# Substitutions in a minibinder against a Dokdonia STAS/SEC14 protein

The target was a STAS/SEC14 domain-containing protein from Dokdonia. Its site combined an exposed stretch of loop backbone with a neighbouring, partly hydrophobic helical surface. All structures and binding outcomes described here were computational predictions rather than measurements.

Target sequence: MKITKEFEFGKIHIEDNIVIGVMNEGSHIDPLSNRLLLSYCEEIFEKKPFAYLSYRKNSYSVDPTVYIDAANHYGLKAIAVVSQNSLSETNVAIEKQFFNQPFEIFKTTDEAKNWLTQVLI

Starting 78-residue binder: MKRSELAKILLKKVKEGKSEEELVINSKLVKAHAEDGDLYIYIVTDLESYEDWMKIRTPIKNAEFVLEKIIEGLKEIE

Here is the predicted structure of the unmutated complex.
Amino acid sequence: MKITKEFEFGKIHIEDNIVIGVMNEGSHIDPLSNRLLLSYCEEIFEKKPFAYLSYRKNSYSVDPTVYIDAANHYGLKAIAVVSQNSLSETNVAIEKQFFNQPFEIFKTTDEAKNWLTQVLI
Amino acid sequence: MKRSELAKILLKKVKEGKSEEELVINSKLVKAHAEDGDLYIYIVTDLESYEDWMKIRTPIKNAEFVLEKIIEGLKEIE
Repeated sequence: MKITKEFEFGKIHIEDNIVIGVMNEGSHIDPLSNRLLLSYCEEIFEKKPFAYLSYRKNSYSVDPTVYIDAANHYGLKAIAVVSQNSLSETNVAIEKQFFNQPFEIFKTTDEAKNWLTQVLI
Repeated sequence: MKRSELAKILLKKVKEGKSEEELVINSKLVKAHAEDGDLYIYIVTDLESYEDWMKIRTPIKNAEFVLEKIIEGLKEIE
């Protein structure tokens, strides 16, 4: 299954049970945008589990309380972060404080997809 | 000093000063200010590049909780 969906704040590409998201330059991710994203995932996956891959190439702001809501979502099982910048360790250390489910950072999309596939089993 | 105390102190200063406040935690620079009912937080993850700022914005009602979690995360990096 391969789907592309665009929102005002970014776009996602769905491959099987993995949602790959790219947020727009200068956007702000808050409870509303998070709800819109999760609602679309609920429509696509229904009761099936899924995982999120945050592909970070743009600069945007976030309300990190969205990670608490995401962690409590019945279908979302893991978040992987893909960043070409090795400095993202600080971002992940902070984000892990809010997301109480599997959360890891990777340098490549392939590594992230492999890990997410294992978590979903 | 407990993380909740540090978060409360920083938040009080941001509200009282109506200006940007700075804090260094585990060699990371944290800048914060309040505007229009939100707390804006910028975390410089590389002081040499300044290209990898973590940008956080959250309503003031969540600010103490969010700051406490940020401080905890920064201290765990070592």

The binder's third strand paired with the backbone of target V62 through K55 and R57, which also hydrogen-bonded to target S59 and H28, respectively. Its second helix lay across target I94, Q97 and F98. Each mutant was made from the best design so far, the working design, and compared with it. Below, residues belong to the binder unless marked as the target's.

## The third strand and adjoining helix

In our computational screen, D52Y/R57N/E76L was predicted to weaken binding greatly. Y52 kept the hydrogen bond to target N85, but N57 lost target H28, and L76 could not hydrogen-bond to target Q97. The binder shifted and its pairing with target V62 disappeared, a plausible source of the loss.

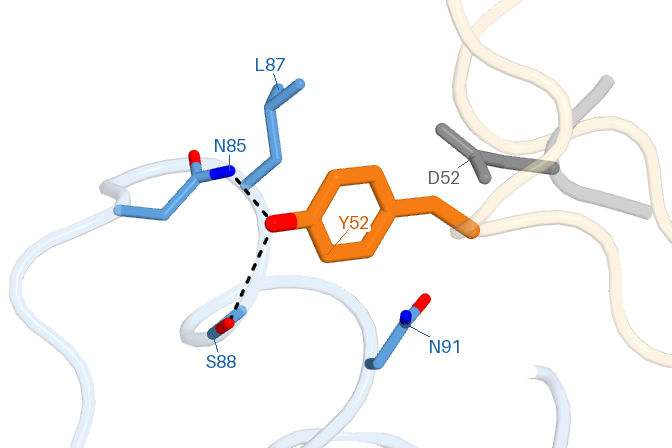
D52Y near target N85 and L87, with the old binder laid onto the new pose (old side chain gray, new orange, target residues blue). These views use one predicted model apiece and draw its polar contacts as dashes; the discussion ignores those that don't recur across predictions.

With K28L/K55F/T58K, recognition of the target was expected to deteriorate sharply. In a shifted pose, L28 reached target T90, F55 traded target S59 and S61 for H28, and K58 bonded to target T65 instead of D63. R57 lost target H28, perhaps displaced by the phenyl ring.

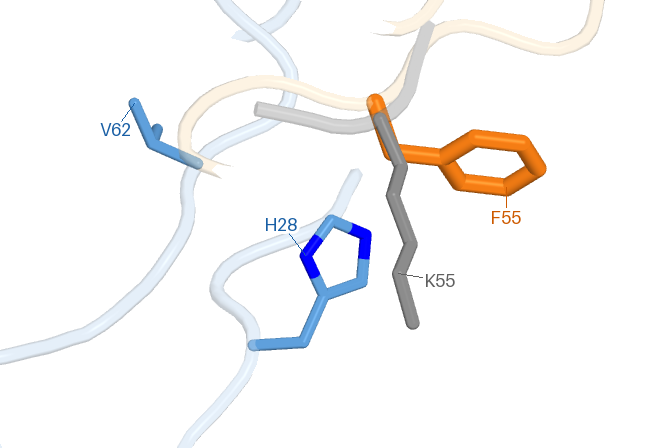
K55F beside target H28 and V62, with the old binder superposed on the new pose.

I43V/F65V/E76Q probably made little difference to binding. V65 lacked the ring's contacts with target I68 and F98, but V43, on the second strand, settled against target I94, and Q76 retained the bond to target Q97. A new bond from K69 to that glutamine's backbone may have helped compensate.

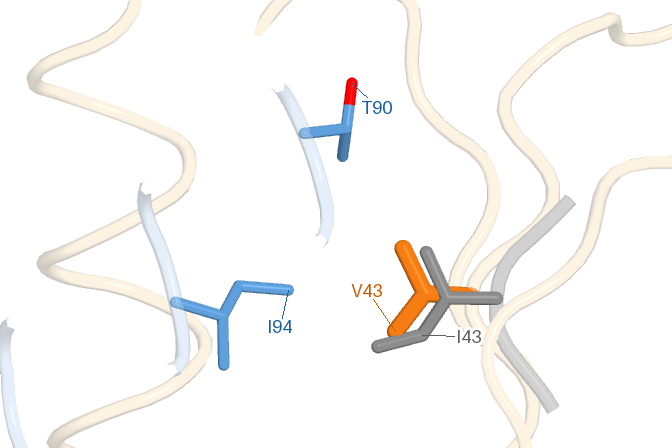
I43V with target T90 and I94.

The interface of D46L/F65N/L74R was likely far worse than that of the working design. The three positions lost hold of target L87, I68/F98 and I94, respectively, and the binder moved. Two polar groups facing a hydrophobic surface were a plausible cause.

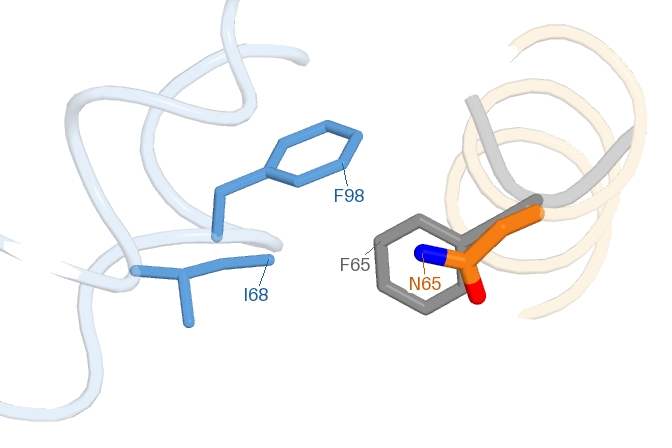
F65N with target I68 and F98.

The screen predicted much weaker binding for D52F/R57D/E72R. R72 gained a hydrogen bond to target Q97, but F52 left target N85 and L87, while D57 lost target H28 and V62. Its carboxylate may have been repelled by nearby target D63.

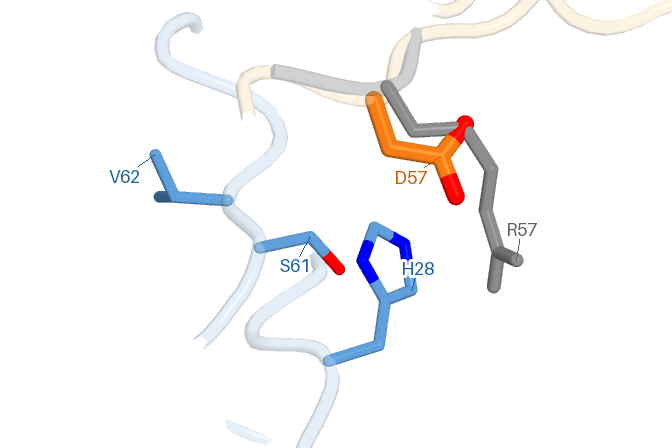
R57D with target H28, S61 and V62.

Recognition was expected to decline steeply with T45V/R57Q/G73F. V45 still touched target T90, and Q57 preserved the bonds to target H28 and V62. F73 covered target A93, I94 and Q97, but its neighbours E72 and L74 lost their contacts, suggesting that the ring crowded the helix. The bond from K55 to target S59 also disappeared.

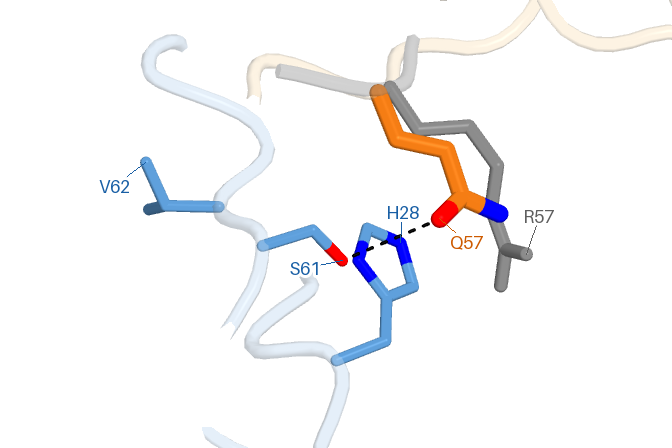
R57Q with target H28, S61 and V62.

I56L/R57H/K69S probably impaired binding. L56 stayed on target P64, and H57 retained target H28 and V62. The short S69 kept target F98 but no longer reached target Q97, a small change that did not clearly explain the result.

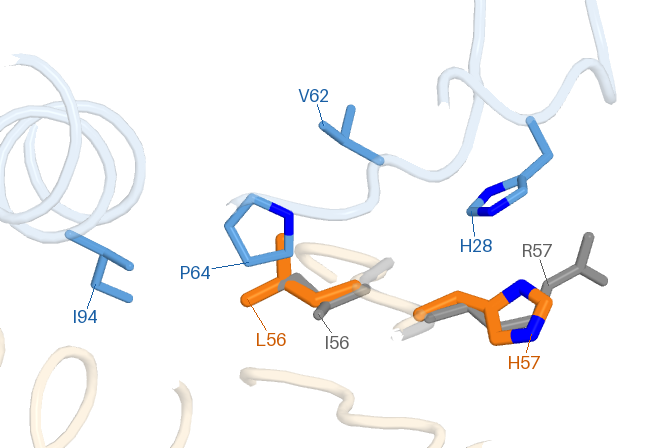
R57H and I56L with target H28, V62, P64 and I94.

## The helical face and strand edge

G73Y/E76L/I77L likely gave a poorer interface than the working design. Y73 spread over target A93, I94 and Q97, while L76 and L77 made no lasting contact. As with phenylalanine at 73, E72 and L74 lost their packing, again suggesting crowding.

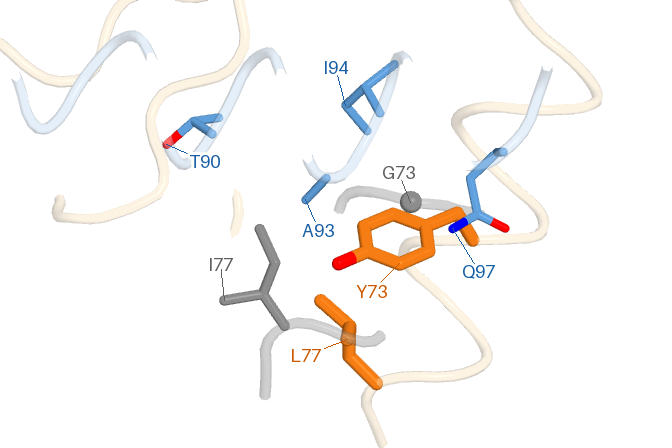
G73Y and I77L with target T90, A93, I94 and Q97.

F65R/V66L/G73Q was predicted to weaken binding severely. No reliable pose emerged, so new contacts could not be assigned. The substitutions added charge and bulk where F65 and V66 had covered target P64, I68 and F98, possibly spoiling that hydrophobic fit.

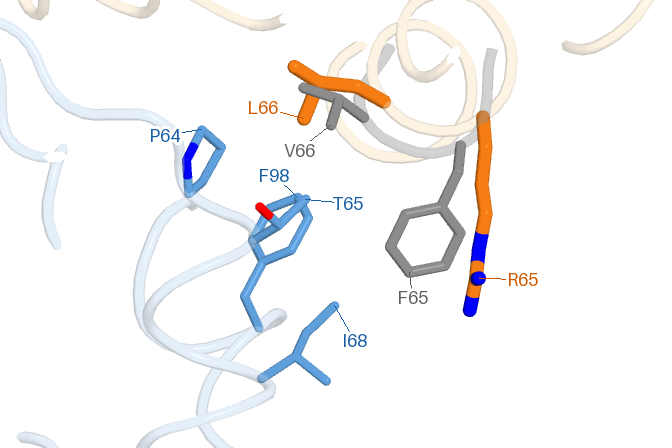
V66L and F65R with target P64, T65, I68 and F98.

With V66L/L74A/E76H, recognition was expected to deteriorate greatly. L66 kept target P64 but lost target F98, A74 fell short of target I94, and H76 lacked the bond to target Q97. The binder shifted, consistent with a loosened helix.

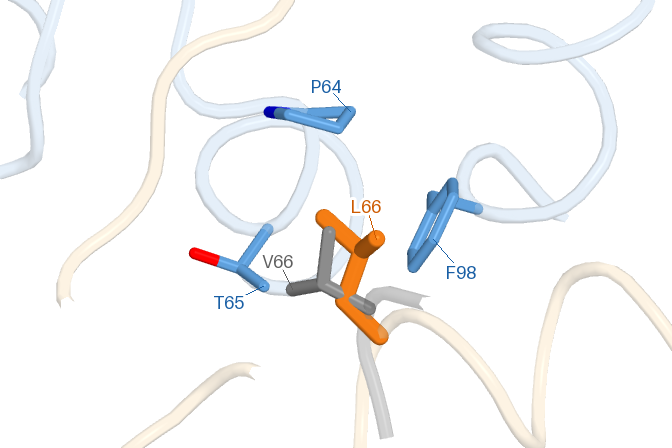
V66L with target P64, T65 and F98.

I43F/I56D/R57K probably impaired binding severely. The complex could not be modelled with confidence, leaving the cause uncertain. Aspartate would be a poor replacement for isoleucine against the nonpolar ring of target P64, and F43 added bulk near target T90 and I94.

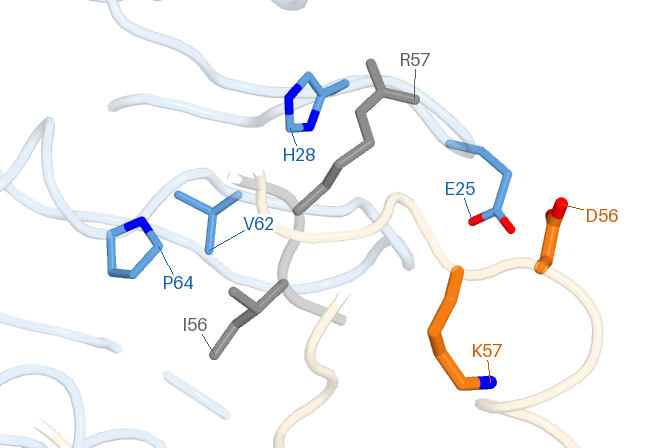
R57K and I56D near target H28, V62 and P64, with the mutant laid onto the earlier pose.

The interface of I70A/G73L/I77V was likely much worse than the working design's. L73 touched target A93, I94 and Q97, but A70 only grazed target I94, and V77 lost target T90 and A93. M54 also left target I94, so the added leucine apparently could not replace the surrounding hydrophobic packing.

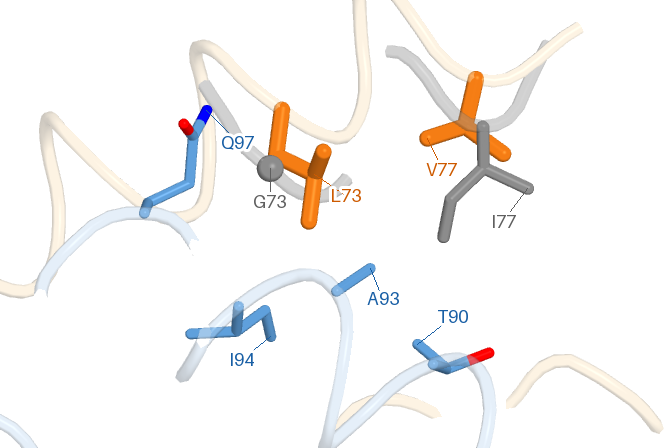
G73L and I77V with target T90, A93, I94 and Q97.

In the screen, D52F/R57K/G73R was predicted to weaken binding greatly. F52 disengaged, and K57 kept the backbone pairing but not the hydrogen bond to target H28. R73 bonded to the backbone of target A93 while I70 and E72 lost contacts, another suggestion that there was little room at 73.

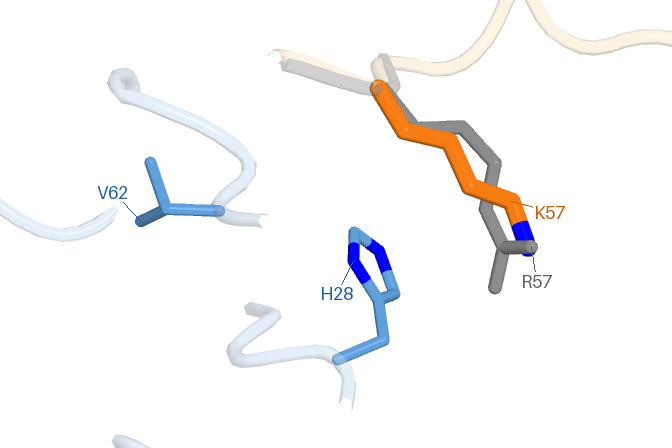
R57K with target H28 and V62.

Recognition was expected to fall sharply with P59A/E72L/E76Y, for which no dependable pose was found. Both glutamates had contacted target Q97, whereas P59 had only brushed target D63. Losing polar partners or proline's rigidity might have mattered, but no contacts were available to test either idea.

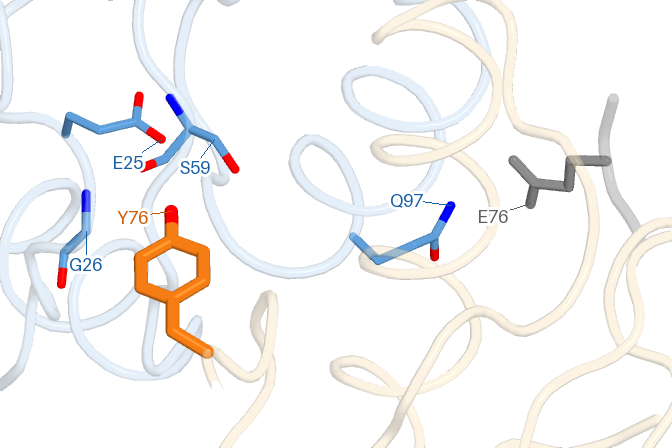
E76Y with target E25, G26, S59 and Q97, with the mutant laid onto the earlier pose.

## The rim and central packing

T45N/M54H/R57S probably impaired binding. N45 moved from target T90 to target L87, and S57 kept its hydrogen bonds but no longer lay against target H28. H54 retained target N91 while losing target I94 and E95, suggesting that flexible, nonpolar methionine fitted this surface better.

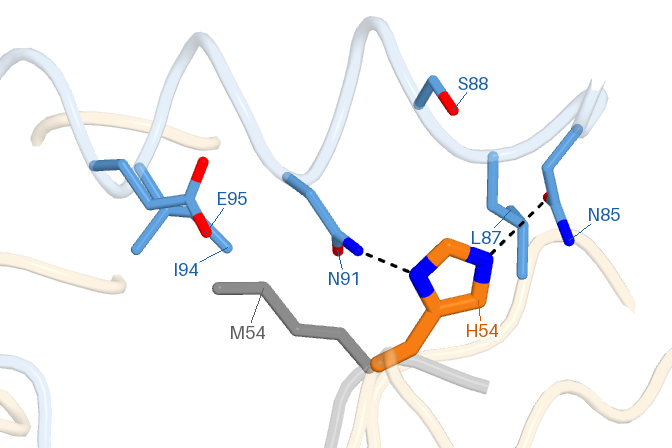
M54H with target N91, I94 and E95.

The interface of E35K/D46P/E76K was likely better than that of the working design. K76 kept the hydrogen bond to target Q97 and added packing against it. Neither K35, on the first strand, nor the loop residue P46 held a target contact, and T45 and D52 lost packing. Proline may have stiffened the loop, or the more positive charge may have suited the acidic target, but neither effect was isolated. This mutant became the working design.

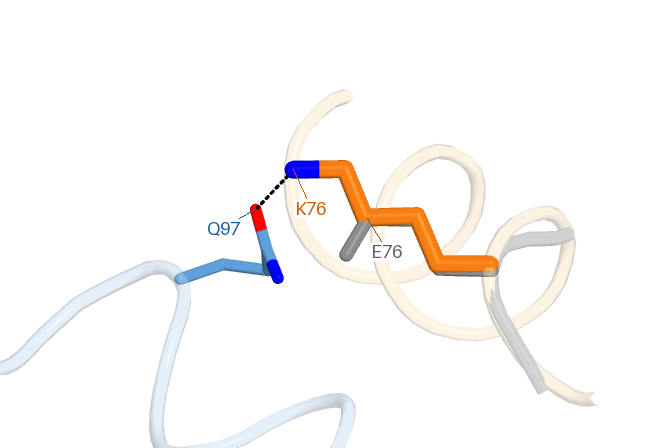
E76K with target Q97.

F65A/K69F/E72N was predicted to weaken binding greatly. F69 preserved contact with target Q97 and F98, and N72 bonded to target Q97 as K76 lost that bond. A65 abandoned target I68 and F98, a loss that, unlike with valine earlier, apparently went uncompensated.

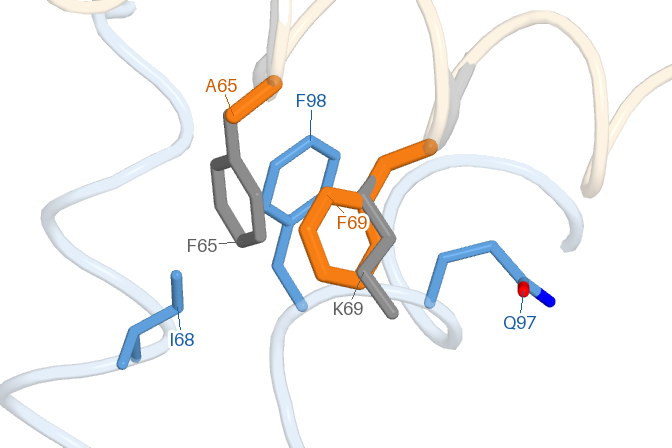
K69F and F65A with target I68, Q97 and F98.

With E21S/S27T/K76E, recognition was expected to improve greatly. The restored E76 still bonded to target Q97, and the loop residues S21 and T27 made no lasting contact. R3, in the first helix, gained a hydrogen bond to target T90, and T45 returned to that residue, although I43 and N62 lost contacts. The loop substitutions may therefore have acted indirectly. This mutant became the working design, retaining K35 and P46.

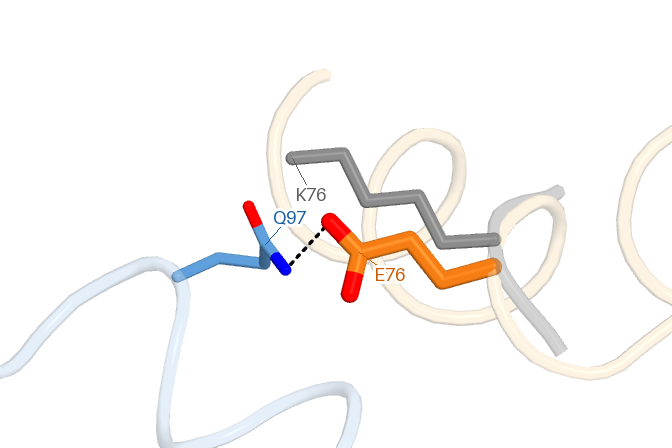
K76E with target Q97.

K55Y/I56F/F65L probably left binding about the same. In a shifted pose, Y55 lost target S59 but paired with the backbones of target Y60 and V62, while F56 reached beyond target P64 to target V62, N91, I94 and E95. These gains were perhaps offset as L65 lost most of its contact, R3 and T45 left target T90, and M54 left target I94. The substitutions were not kept.

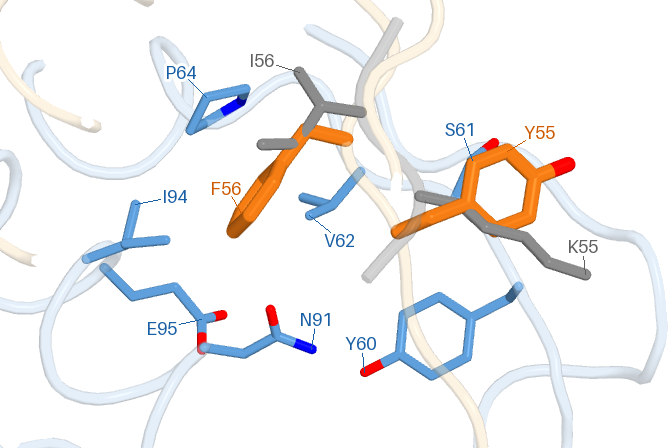
K55Y and I56F with target Y60, S61, V62, P64, N91, I94 and E95.

## What the site asks of a binder

The best design carried E21S/S27T/E35K/D46P and was predicted to bind far better than the start.

Final sequence: MKRSELAKILLKKVKEGKSESELVINTKLVKAHAKDGDLYIYIVTPLESYEDWMKIRTPIKNAEFVLEKIIEGLKEIE

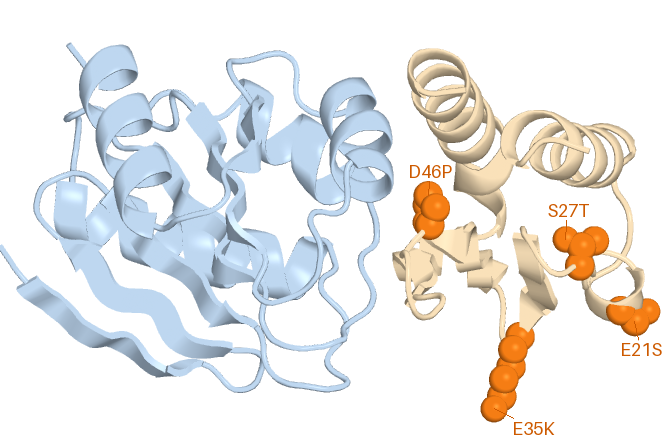
The final complex, with the target pale blue, the binder pale orange and side chains differing from the start as orange spheres.

None of the retained substitutions held a steady target contact, and because substitutions always came in groups, individual preferences remained inferences. The predictions favored a strand paired with target V62, with K55 and R57 offering long hydrogen-bonding side chains to target S59 and H28, and T58 bonding to target D63. They also favored nonpolar side chains at 54, 70 and 74 around target I94, at 56 and 66 on target P64, and at 77 by target T90 and A93. At the rim, glutamate, glutamine or lysine at 76 could bond to target Q97, while R3 and T45 met target T90. F65 covered target I68 and F98, although mutants carrying valine or leucine there were tolerated.

The predictions disfavored every mutant that replaced R57, enlarged G73 or V66, or put a polar residue at 54, 56, 65 or 74. They favored preserving this central surface and varying the loops and outlying positions around it.